The binder covers a mostly helical surface of a PTS EIIB type-3 domain-containing protein: one face of the C-terminal helix, together with the N-terminus and a nearby loop. Along that helix, hydrophobic side chains lie among lysines and an arginine, with acidic residues toward the far end. The binder is a helical minibinder of 92 residues.

Target sequence: MAKMDIVLCCAGGFSTTMLMDRIKQTIHESKALNDDDFTLKAIAADFLDQEVDHMDALIMGPQVAHKLESIKPLIEPRHIPYVIVDQDTYGKMDGATVLKQLLIAKRKADMAREAAGE

Starting binder sequence: DFDKFLKISAKDGKRGARFLMERLILELAIALMDFEGFDELAEQLEQIIPVLEKAGFNVSRLKEILKEYRSGKISGEEFAYESMKELKKLLN

Backbone model:
Amino acid sequence: MAKMDIVLCCAGGFSTTMLMDRIKQTIHESKALNDDDFTLKAIAADFLDQEVDHMDALIMGPQVAHKLESIKPLIEPRHIPYVIVDQDTYGKMDGATVLKQLLIAKRKADMAREAAGE
Amino acid sequence: DFDKFLKISAKDGKRGARFLMERLILELAIALMDFEGFDELAEQLEQIIPVLEKAGFNVSRLKEILKEYRSGKISGEEFAYESMKELKKLLN
């Protein structure tokens, strides 16, 4: 799998760090995935425009979901896969569900990119 | 969906073959998380093998893995892990 630089946009603080650690743990425990193929970085949503050219995927926490419409013009033309984490998944810190949803979103984005000839 | 992606990628030589391998690696990873869907992925692997071979990739190990899975010699989990390992090797 090609290297995948993942950006997390949440409200910030400890819960964002915990979710990121749970996703890293899911990758680490996977027989199919290698730690070296992923980087994870948490940023505030307001700084996303500075990162969009250097990221491969976006995870949005429920606290910033209302910003999705302003973020779409940055990420959709670049075919960047994204996940909006629902409240239950976020509250459980369910890294496996988030990672699975992101890989499914990547599948859809890769198809869109190929259809566009990129 | 897969059939459409296959047709588009098959026309694009080595670049298309690499996209098919990347896509299948992703699907195999998802199947390993769910512990299901291995029969469908074996069919997808069989369909991409001619495209990979035409693009110049050595598919002999992929064919062996597929045969072992279909004969019951290896499990779906073993099939997915070995297929991903070989596909990653071909992409390097």
């Amino acid at each position: 799998m090609a290297k995948m630089d993942i950006v997390l946009c949440c409200a910030g603080g400890f819960s964002t760090t915990m979710l990121m650690d749970r996703i890293k743990q899911t990758i680490h425990e996977s027989k199919a995935l290698n730690d070296d193929d992923f980087t994870l970085k948490a940023i505030a949503a307001d700084f996303l425009d500075q990162e969009v050219d250097h990221m491969d995927a976006l995870i949005m926490g429920p606290q910033v979901a209302h910003k999705l419409e302003s973020i779409k013009p940055l990420i959709e033309p670049r075919h960047i896969p994204y996940v909006i984490v629902d409240q239950d998944t976020y509250g459980k810190m369910d890294g496996a569900t988030v990672l699975k949803q992101l890989l499914i979103a990547k599948r859809k984005a890769d198809m869109a990119r190929e259809a566009a000839g990129e | 969906d897969f059939d459409k992606f296959l047709k588009i990628s098959a026309k694009d030589g080595k670049r298309g073959a690499r996209f098919l391998m990347e896509r299948l690696i992703l699907e195999l990873a998802i199947a390993l998380m769910d512990f299901e869907g291995f029969d469908e992925l074996a069919e997808q692997l069989e369909q991409i093998i001619p495209v990979l071979e035409k693009a110049g990739f050595n598919v002999s190990r992929l064919k062996e893995i597929l045969k072992e899975y279909r004969s019951g010699k290896i499990s779906g989990e073993e099939f997915a892990y070995e297929s991903m390992k070989e596909l990653k090797k071909l992409l390097n």

All structures and outcomes here are computed, with each verdict coming from a structure prediction model's rating of the interface and none from an experiment. Every mutant is made from the best design so far and compared with it.

The double mutant D12K/Y81V is predicted to bind more tightly than the starting design. Asp12, on binder helix 1, sits close to the target's Glu114, another negative charge, and lysine turns that pairing into a salt bridge. On helix 5, Tyr81 rests against the target's Lys31, which the smaller valine hardly reaches. Elsewhere, a close approach between binder Arg23 and target Arg107 disappears in this model. The charge reversal is a plausible source of the gain, but neither substitution is tested alone. Both are carried forward.

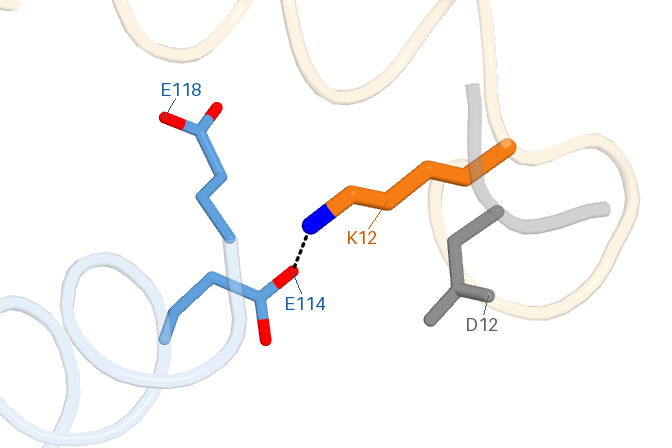
D12K beside target Glu114 and Glu118, with the old side chain in gray, the new one in orange and target residues in blue. Here and below, any dashes link polar atoms that lie close in one sampled model; some don't hold up in repeat predictions, and the text doesn't count them.

With F19A, the modelled interaction gets stronger. Phe19 on helix 2 lies against the target's Met111 and Glu114, whereas alanine only grazes Glu114. Meanwhile helix 1 gains contacts: binder Lys4 meets target Met111, and binder Ile8 meets target Glu114 and Ala115. Removing the bulky ring may let helix 1 settle against the end of the target helix. F19A is kept.

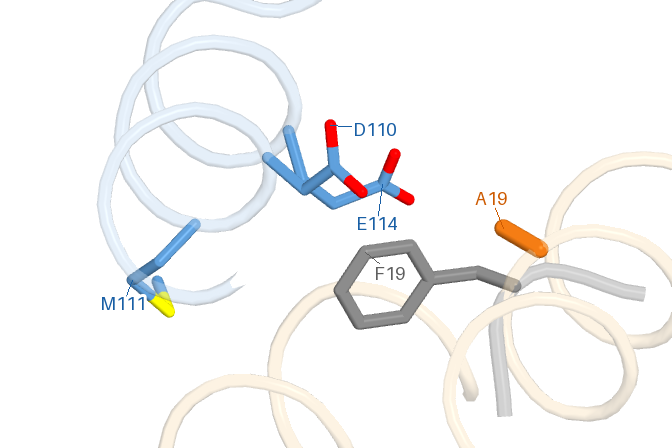
F19A with the target's Asp110, Met111 and Glu114.

M33I scores below the best design so far. Met33 on helix 2 touches the target's Leu99 and Lys100, and so does isoleucine, so the contacts do not explain the drop. Methionine stays.

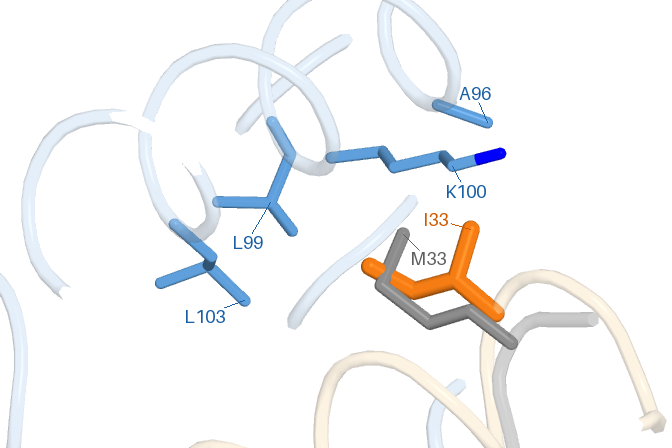
M33I among target residues Ala96, Leu99, Lys100 and Leu103.

E77F leaves predicted binding about the same. Glu77 on helix 5 both leans on the target's Lys31 and forms a salt bridge with it. Phenylalanine keeps the packing without the charge, which suggests that the salt bridge adds little or that the ring makes up for it. The substitution is not adopted.

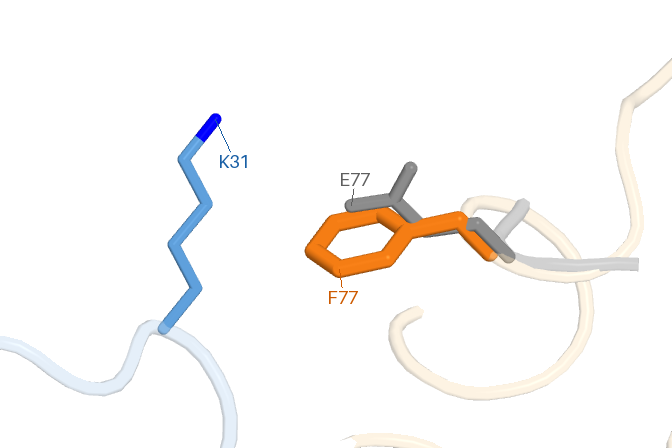
E77F next to the target's Lys31.

E22D scores roughly level with the best design so far. Glu22 on helix 2 only brushes the target's Met1 and Ala2, and the shorter aspartate brushes Ala2 alone. With the charge preserved and so little contact at stake, there is probably not much to change. Glu22 remains.

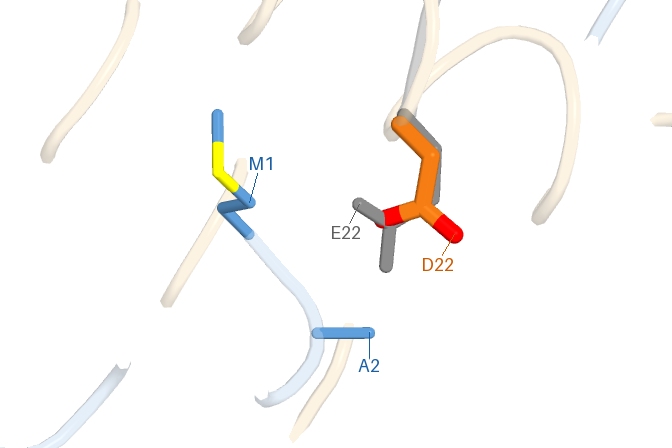
E22D near Met1 and Ala2 of the target.

The L26V mutant is expected to be a weaker binder. Leu26, on helix 2, fits against the target's Leu103, Lys106 and Arg107; the long stems of lysine and arginine offer nonpolar surface despite their charged tips. Valine, a carbon shorter, loses Arg107, so reduced reach is a likely cause. Binder Glu22 gains a hydrogen bond to the backbone of target Ala2, and binder Met33 picks up target Ala96, but these apparently do not compensate. Leucine is retained.

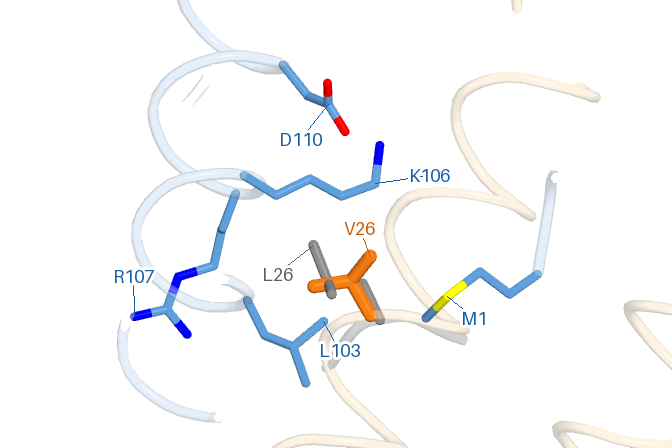
L26V with target Met1, Leu103, Lys106, Arg107 and Asp110.

I30R/E77Y is predicted to impair binding severely. Beforehand, Ile30 on helix 2 sits on the target's Leu103 and Ile104, and binder Glu77 pairs with target Lys31. The mutant cannot be placed reliably on the target, so its contacts are unknown. Arginine would bring a long, charged side chain to a hydrophobic patch flanked by positive residues. Since position 77 tolerates phenylalanine, I30R is the likelier culprit, though this pair cannot establish that. Neither substitution is kept.

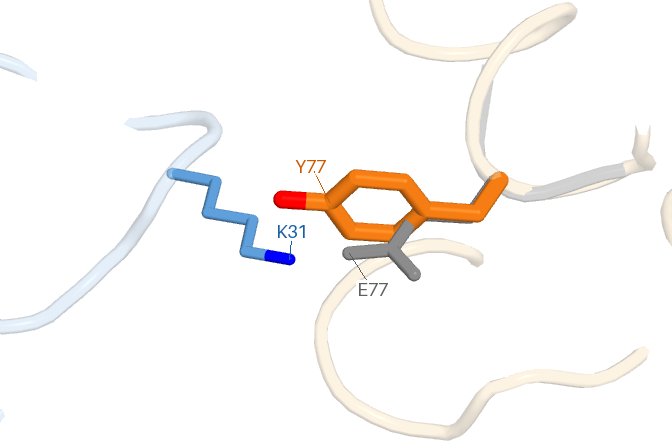
E77Y beside target Lys31, with the mutant laid onto the earlier design's pose.

F5K makes the modelled interaction weaker. The ring of Phe5 on helix 1 spans the target's Asp110, Met111 and Glu114. Lysine exchanges that packing for a salt bridge to Glu114, and binder Lys4 and Ile8 lose their contacts with the target helix. A new charge pair seems a poor trade for a ring that may help seat helix 1, and Phe5 stays.

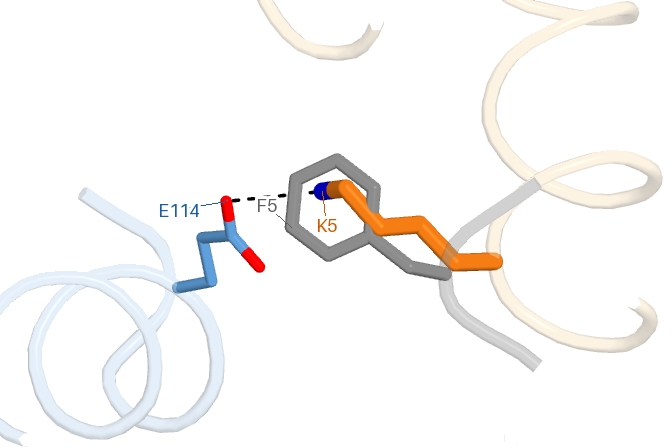
F5K and target Glu114, with the old binder laid onto the new pose.

L26G is predicted to bind far more weakly. Glycine removes the side chain that meets the target's Leu103, Lys106 and Arg107, and the prediction no longer settles on a trustworthy arrangement of the two proteins. Glycine also tends to destabilize helices, so both lost packing and a looser helix 2 could contribute. The mutant is dropped.

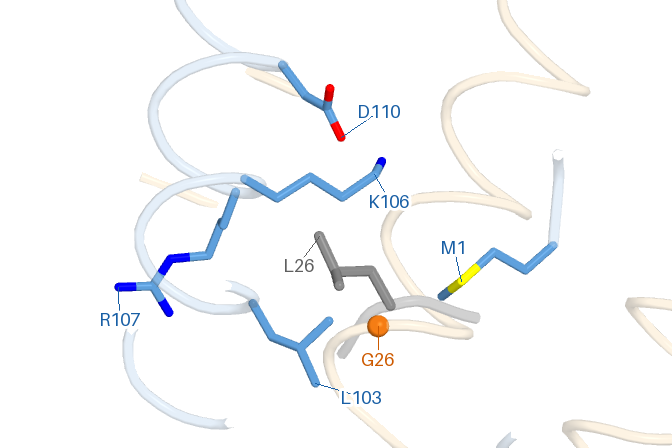
L26G shown against target residues including Leu103, Lys106 and Arg107.

L26F scores far below the best design so far. In place of leucine's fit against the target's Leu103, Lys106 and Arg107, there is no dependable model of the complex to inspect. Hydrophobicity alone appears insufficient: taken with valine and glycine, the rigid ring suggests a site that is particular about size and shape. Leu26 remains.

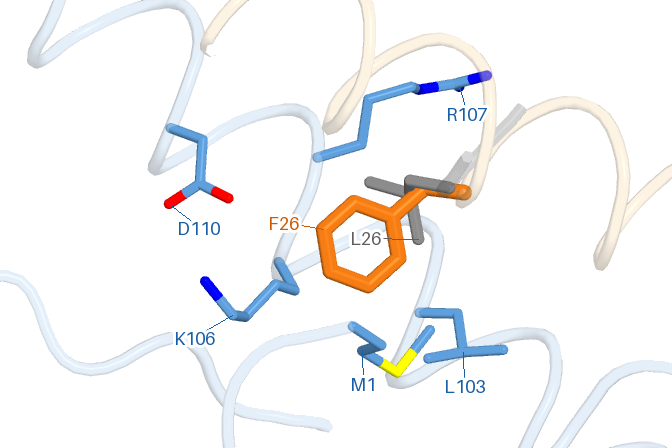
L26F with the target's Met1, Leu103, Lys106, Arg107 and Asp110.

F5Q is predicted to impair binding. Glutamine still touches the target's Met111, but gives up the packing that phenylalanine has with Asp110 and Glu114. As with lysine, a flexible polar side chain seems unable to replace the broad face of the ring, so it is not taken forward.

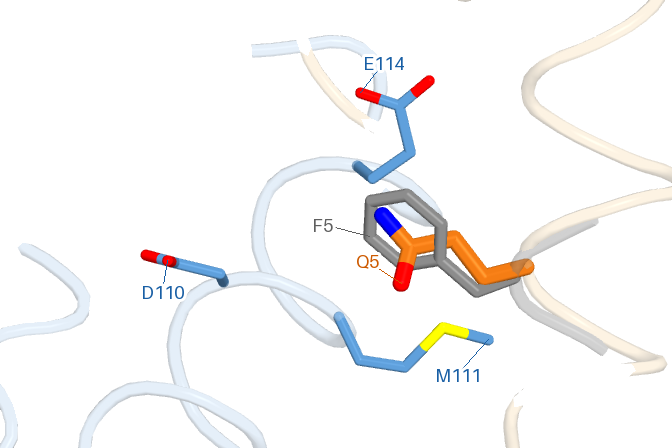
F5Q alongside target Asp110, Met111 and Glu114.

M84V is expected to give a stronger binder. On helix 5, methionine and valine both contact Ala32 in the target's loop, and the differences appear around them. Binder Ala29 now meets target Leu33 and binder Lys88 hydrogen bonds to target Asn34, while binder Leu32 loses touch with target Ala32. The smaller side chain may allow the loop to sit more snugly against the binder. M84V joins the best design so far.

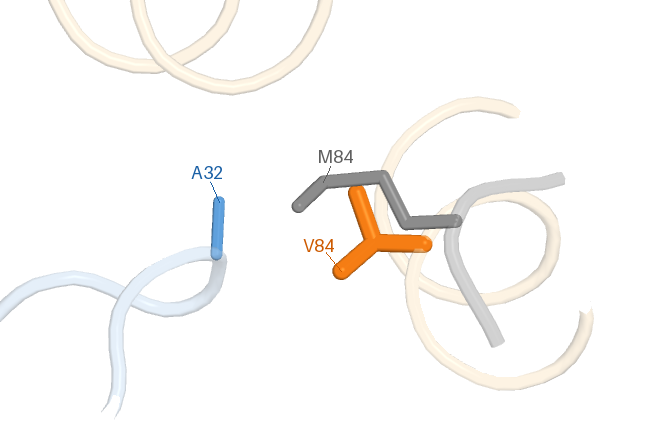
M84V next to Ala32 of the target.

With M33D, the modelled interaction gets much weaker. In the current design, Met33 lies against the target's Ala96 and Lys100. Aspartate scarcely reaches Lys100 and forms no salt bridge, despite the opposite charge. Binder Ser9 also loses a hydrogen bond to target Glu114, and binder Glu27 loses its packing against target Arg107. This site appears to need nonpolar bulk more than a complementary charge, and methionine is retained.

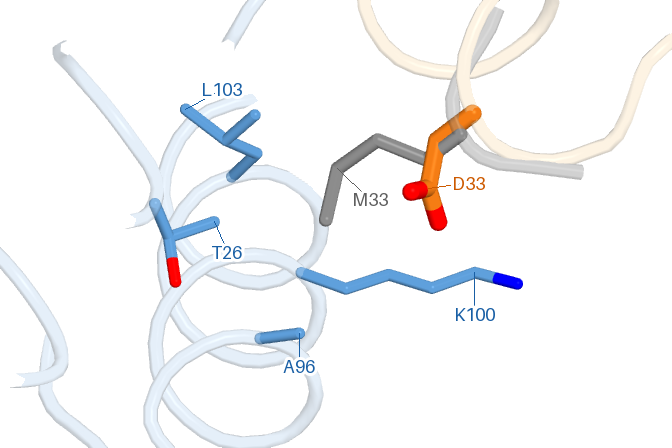
M33D with target Thr26, Ala96, Lys100 and Leu103.

I30V is predicted to bind far more weakly. The side chain is only a carbon smaller, yet its contacts shift from the target's Leu103 and Ile104 to Lys100 and Leu103. Binder Leu26 is affected too, leaving target Leu103 and Arg107 and picking up Met1. Isoleucine may therefore help set the position of helix 2 along the target helix, which would explain the cost of so conservative a change. Ile30 stays.

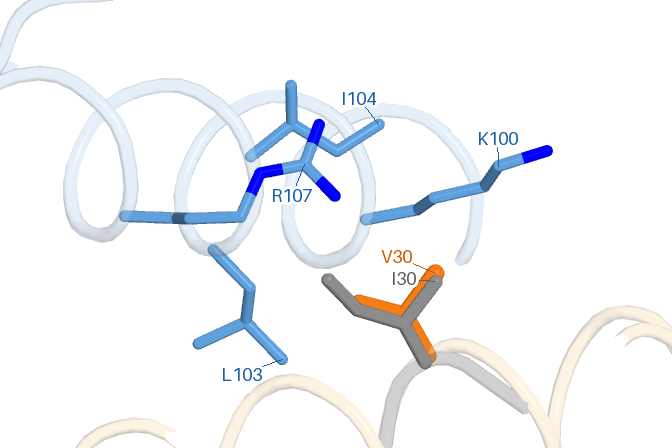
I30V among the target's Lys100, Leu103, Ile104 and Arg107.

R23P/I30A scores far below the best design so far. Arg23 on helix 2 lies against the like-charged target Arg107. Proline removes that repulsion, touches target Arg107 and Met111, and makes a backbone hydrogen bond to Arg107. Binder Ala30 keeps target Ile104 but loses Leu103. Elsewhere, binder Ala19 and Gln44 gain contacts with target Glu114 and Arg107 respectively, while Lys4, Ile8 and Ser9 on binder helix 1 lose contacts. Proline could distort helix 2, and alanine probably underfills the hydrophobic patch, but their effects cannot be separated. Both are discarded.

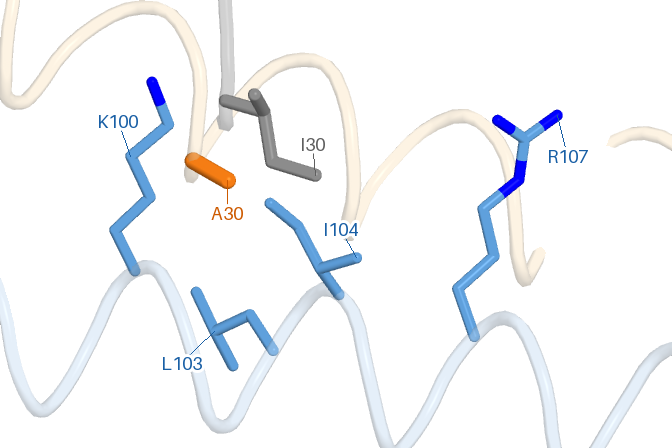
I30A with target Lys100, Leu103, Ile104 and Arg107.

The F5M mutant is expected to be a weaker binder. Methionine preserves phenylalanine's contacts with the target's Met111 and Glu114 but misses Asp110. That even a hydrophobic replacement falls short suggests that the flat, rigid ring matters, and Phe5 is kept.

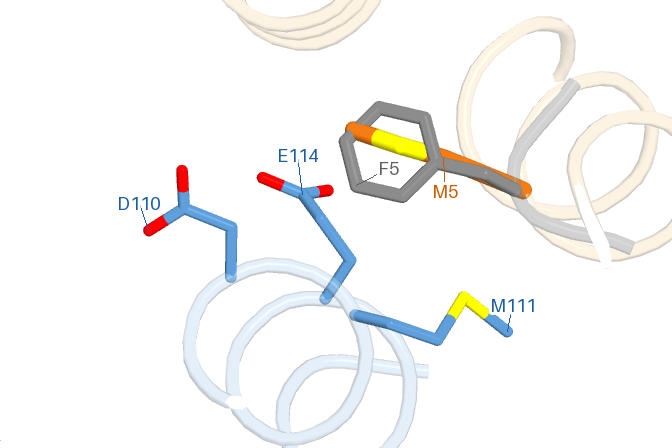
F5M beside the target's Asp110, Met111 and Glu114.

E27S is predicted to improve binding. Glu27 on helix 2 lies along the target's Arg107 and forms a salt bridge with it, while serine makes just a hydrogen bond to that residue. Binder Ile30 adds a contact with target Lys100, and binder Leu26 loses its contact with target Leu103. A short polar side chain may accommodate the arginine with less crowding, although the contacts alone do not show why that beats a salt bridge. E27S is carried forward.

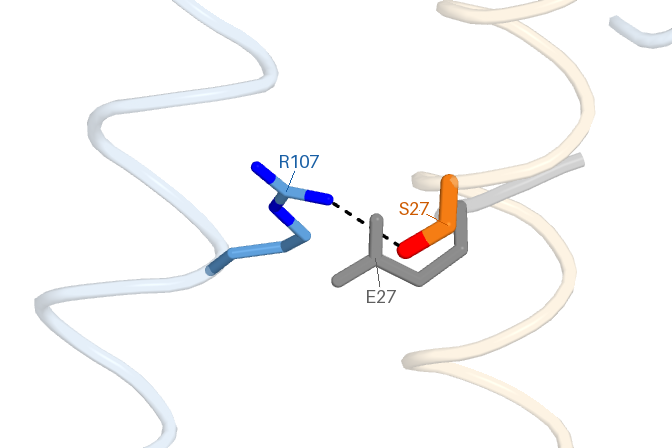
E27S next to the target's Arg107.

L28F makes no appreciable difference to predicted binding. Although position 28 is on helix 2, neither leucine nor phenylalanine makes consistent contact with the target, which fits the neutral result. Leucine is left in place.

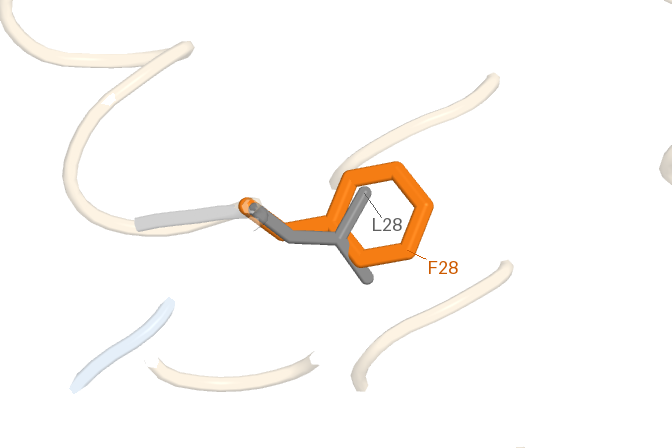
L28F, with no target residue close enough to be drawn.

M33I, now in a design carrying M84V and E27S, scores about the same as the best design so far. Both side chains contact the target's Ala96, Leu99 and Lys100. Farther away, binder Arg15 gains a salt bridge to target Glu114 and a hydrogen bond to the backbone of target Gly117, while binder Lys4 and Ile8 lose their packing. These changes may offset each other, and the earlier predicted loss with M33I suggests that its effect depends on the surrounding design. Met33 stays.

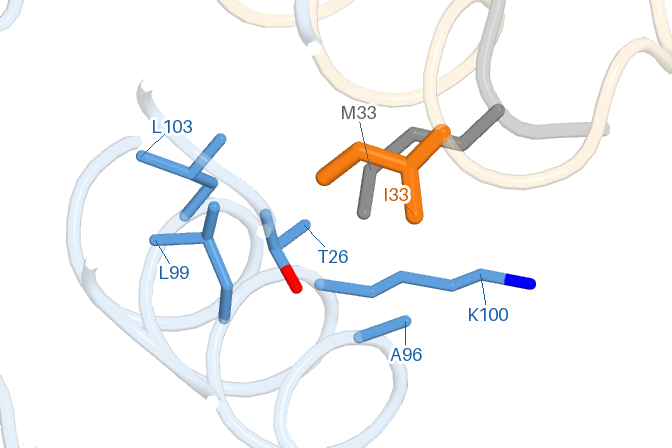
M33I with the target's Thr26, Ala96, Leu99, Lys100 and Leu103.

The best design overall is D12K/F19A/E27S/Y81V/M84V. It is predicted to bind far more tightly than the starting design, and its interface is modelled with confidence.

Final binder sequence: DFDKFLKISAKKGKRGARALMERLILSLAIALMDFEGFDELAEQLEQIIPVLEKAGFNVSRLKEILKEYRSGKISGEEFAVESVKELKKLLN

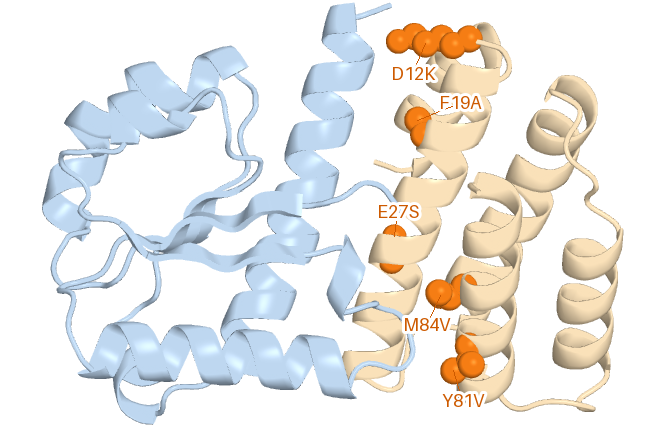
The whole final complex, with the target in pale blue, the binder in pale orange and the side chains that differ from the start as orange spheres.

Against this target, the predictions favor a closely fitted hydrophobic stripe on binder helix 2. In the final model, Ile30 lies on the target's Lys100, Leu103 and Ile104, and Leu26 on the target's Met1, Lys106 and Arg107. Every mutant that alters either position scores lower, even with valine. Binder position 33, facing target Ala96, Leu99 and Lys100, does best with a sizeable nonpolar residue: methionine is the safer choice, and isoleucine matches it in only one background. On helix 1, the predictions prefer an aromatic Phe5 against target Met111 and Glu114.

Around these anchors, they favor smaller side chains: alanine at binder position 19, serine at 27 facing target Arg107, and valine at 84 against target Ala32. Binder Lys12 opposite target Glu114 and binder Val81 by target Lys31 are supported as a pair. Binder positions 22, 28 and 77 tolerate the single substitutions tried.

What the predictions argue against is resizing Leu26 or Ile30, replacing the Phe5 ring with a flexible chain, and putting charged residues at the hydrophobic anchors, even where the target offers an opposite charge nearby. Glycine and proline in helix 2 also deserve caution, though neither is tested apart from the loss of an anchor.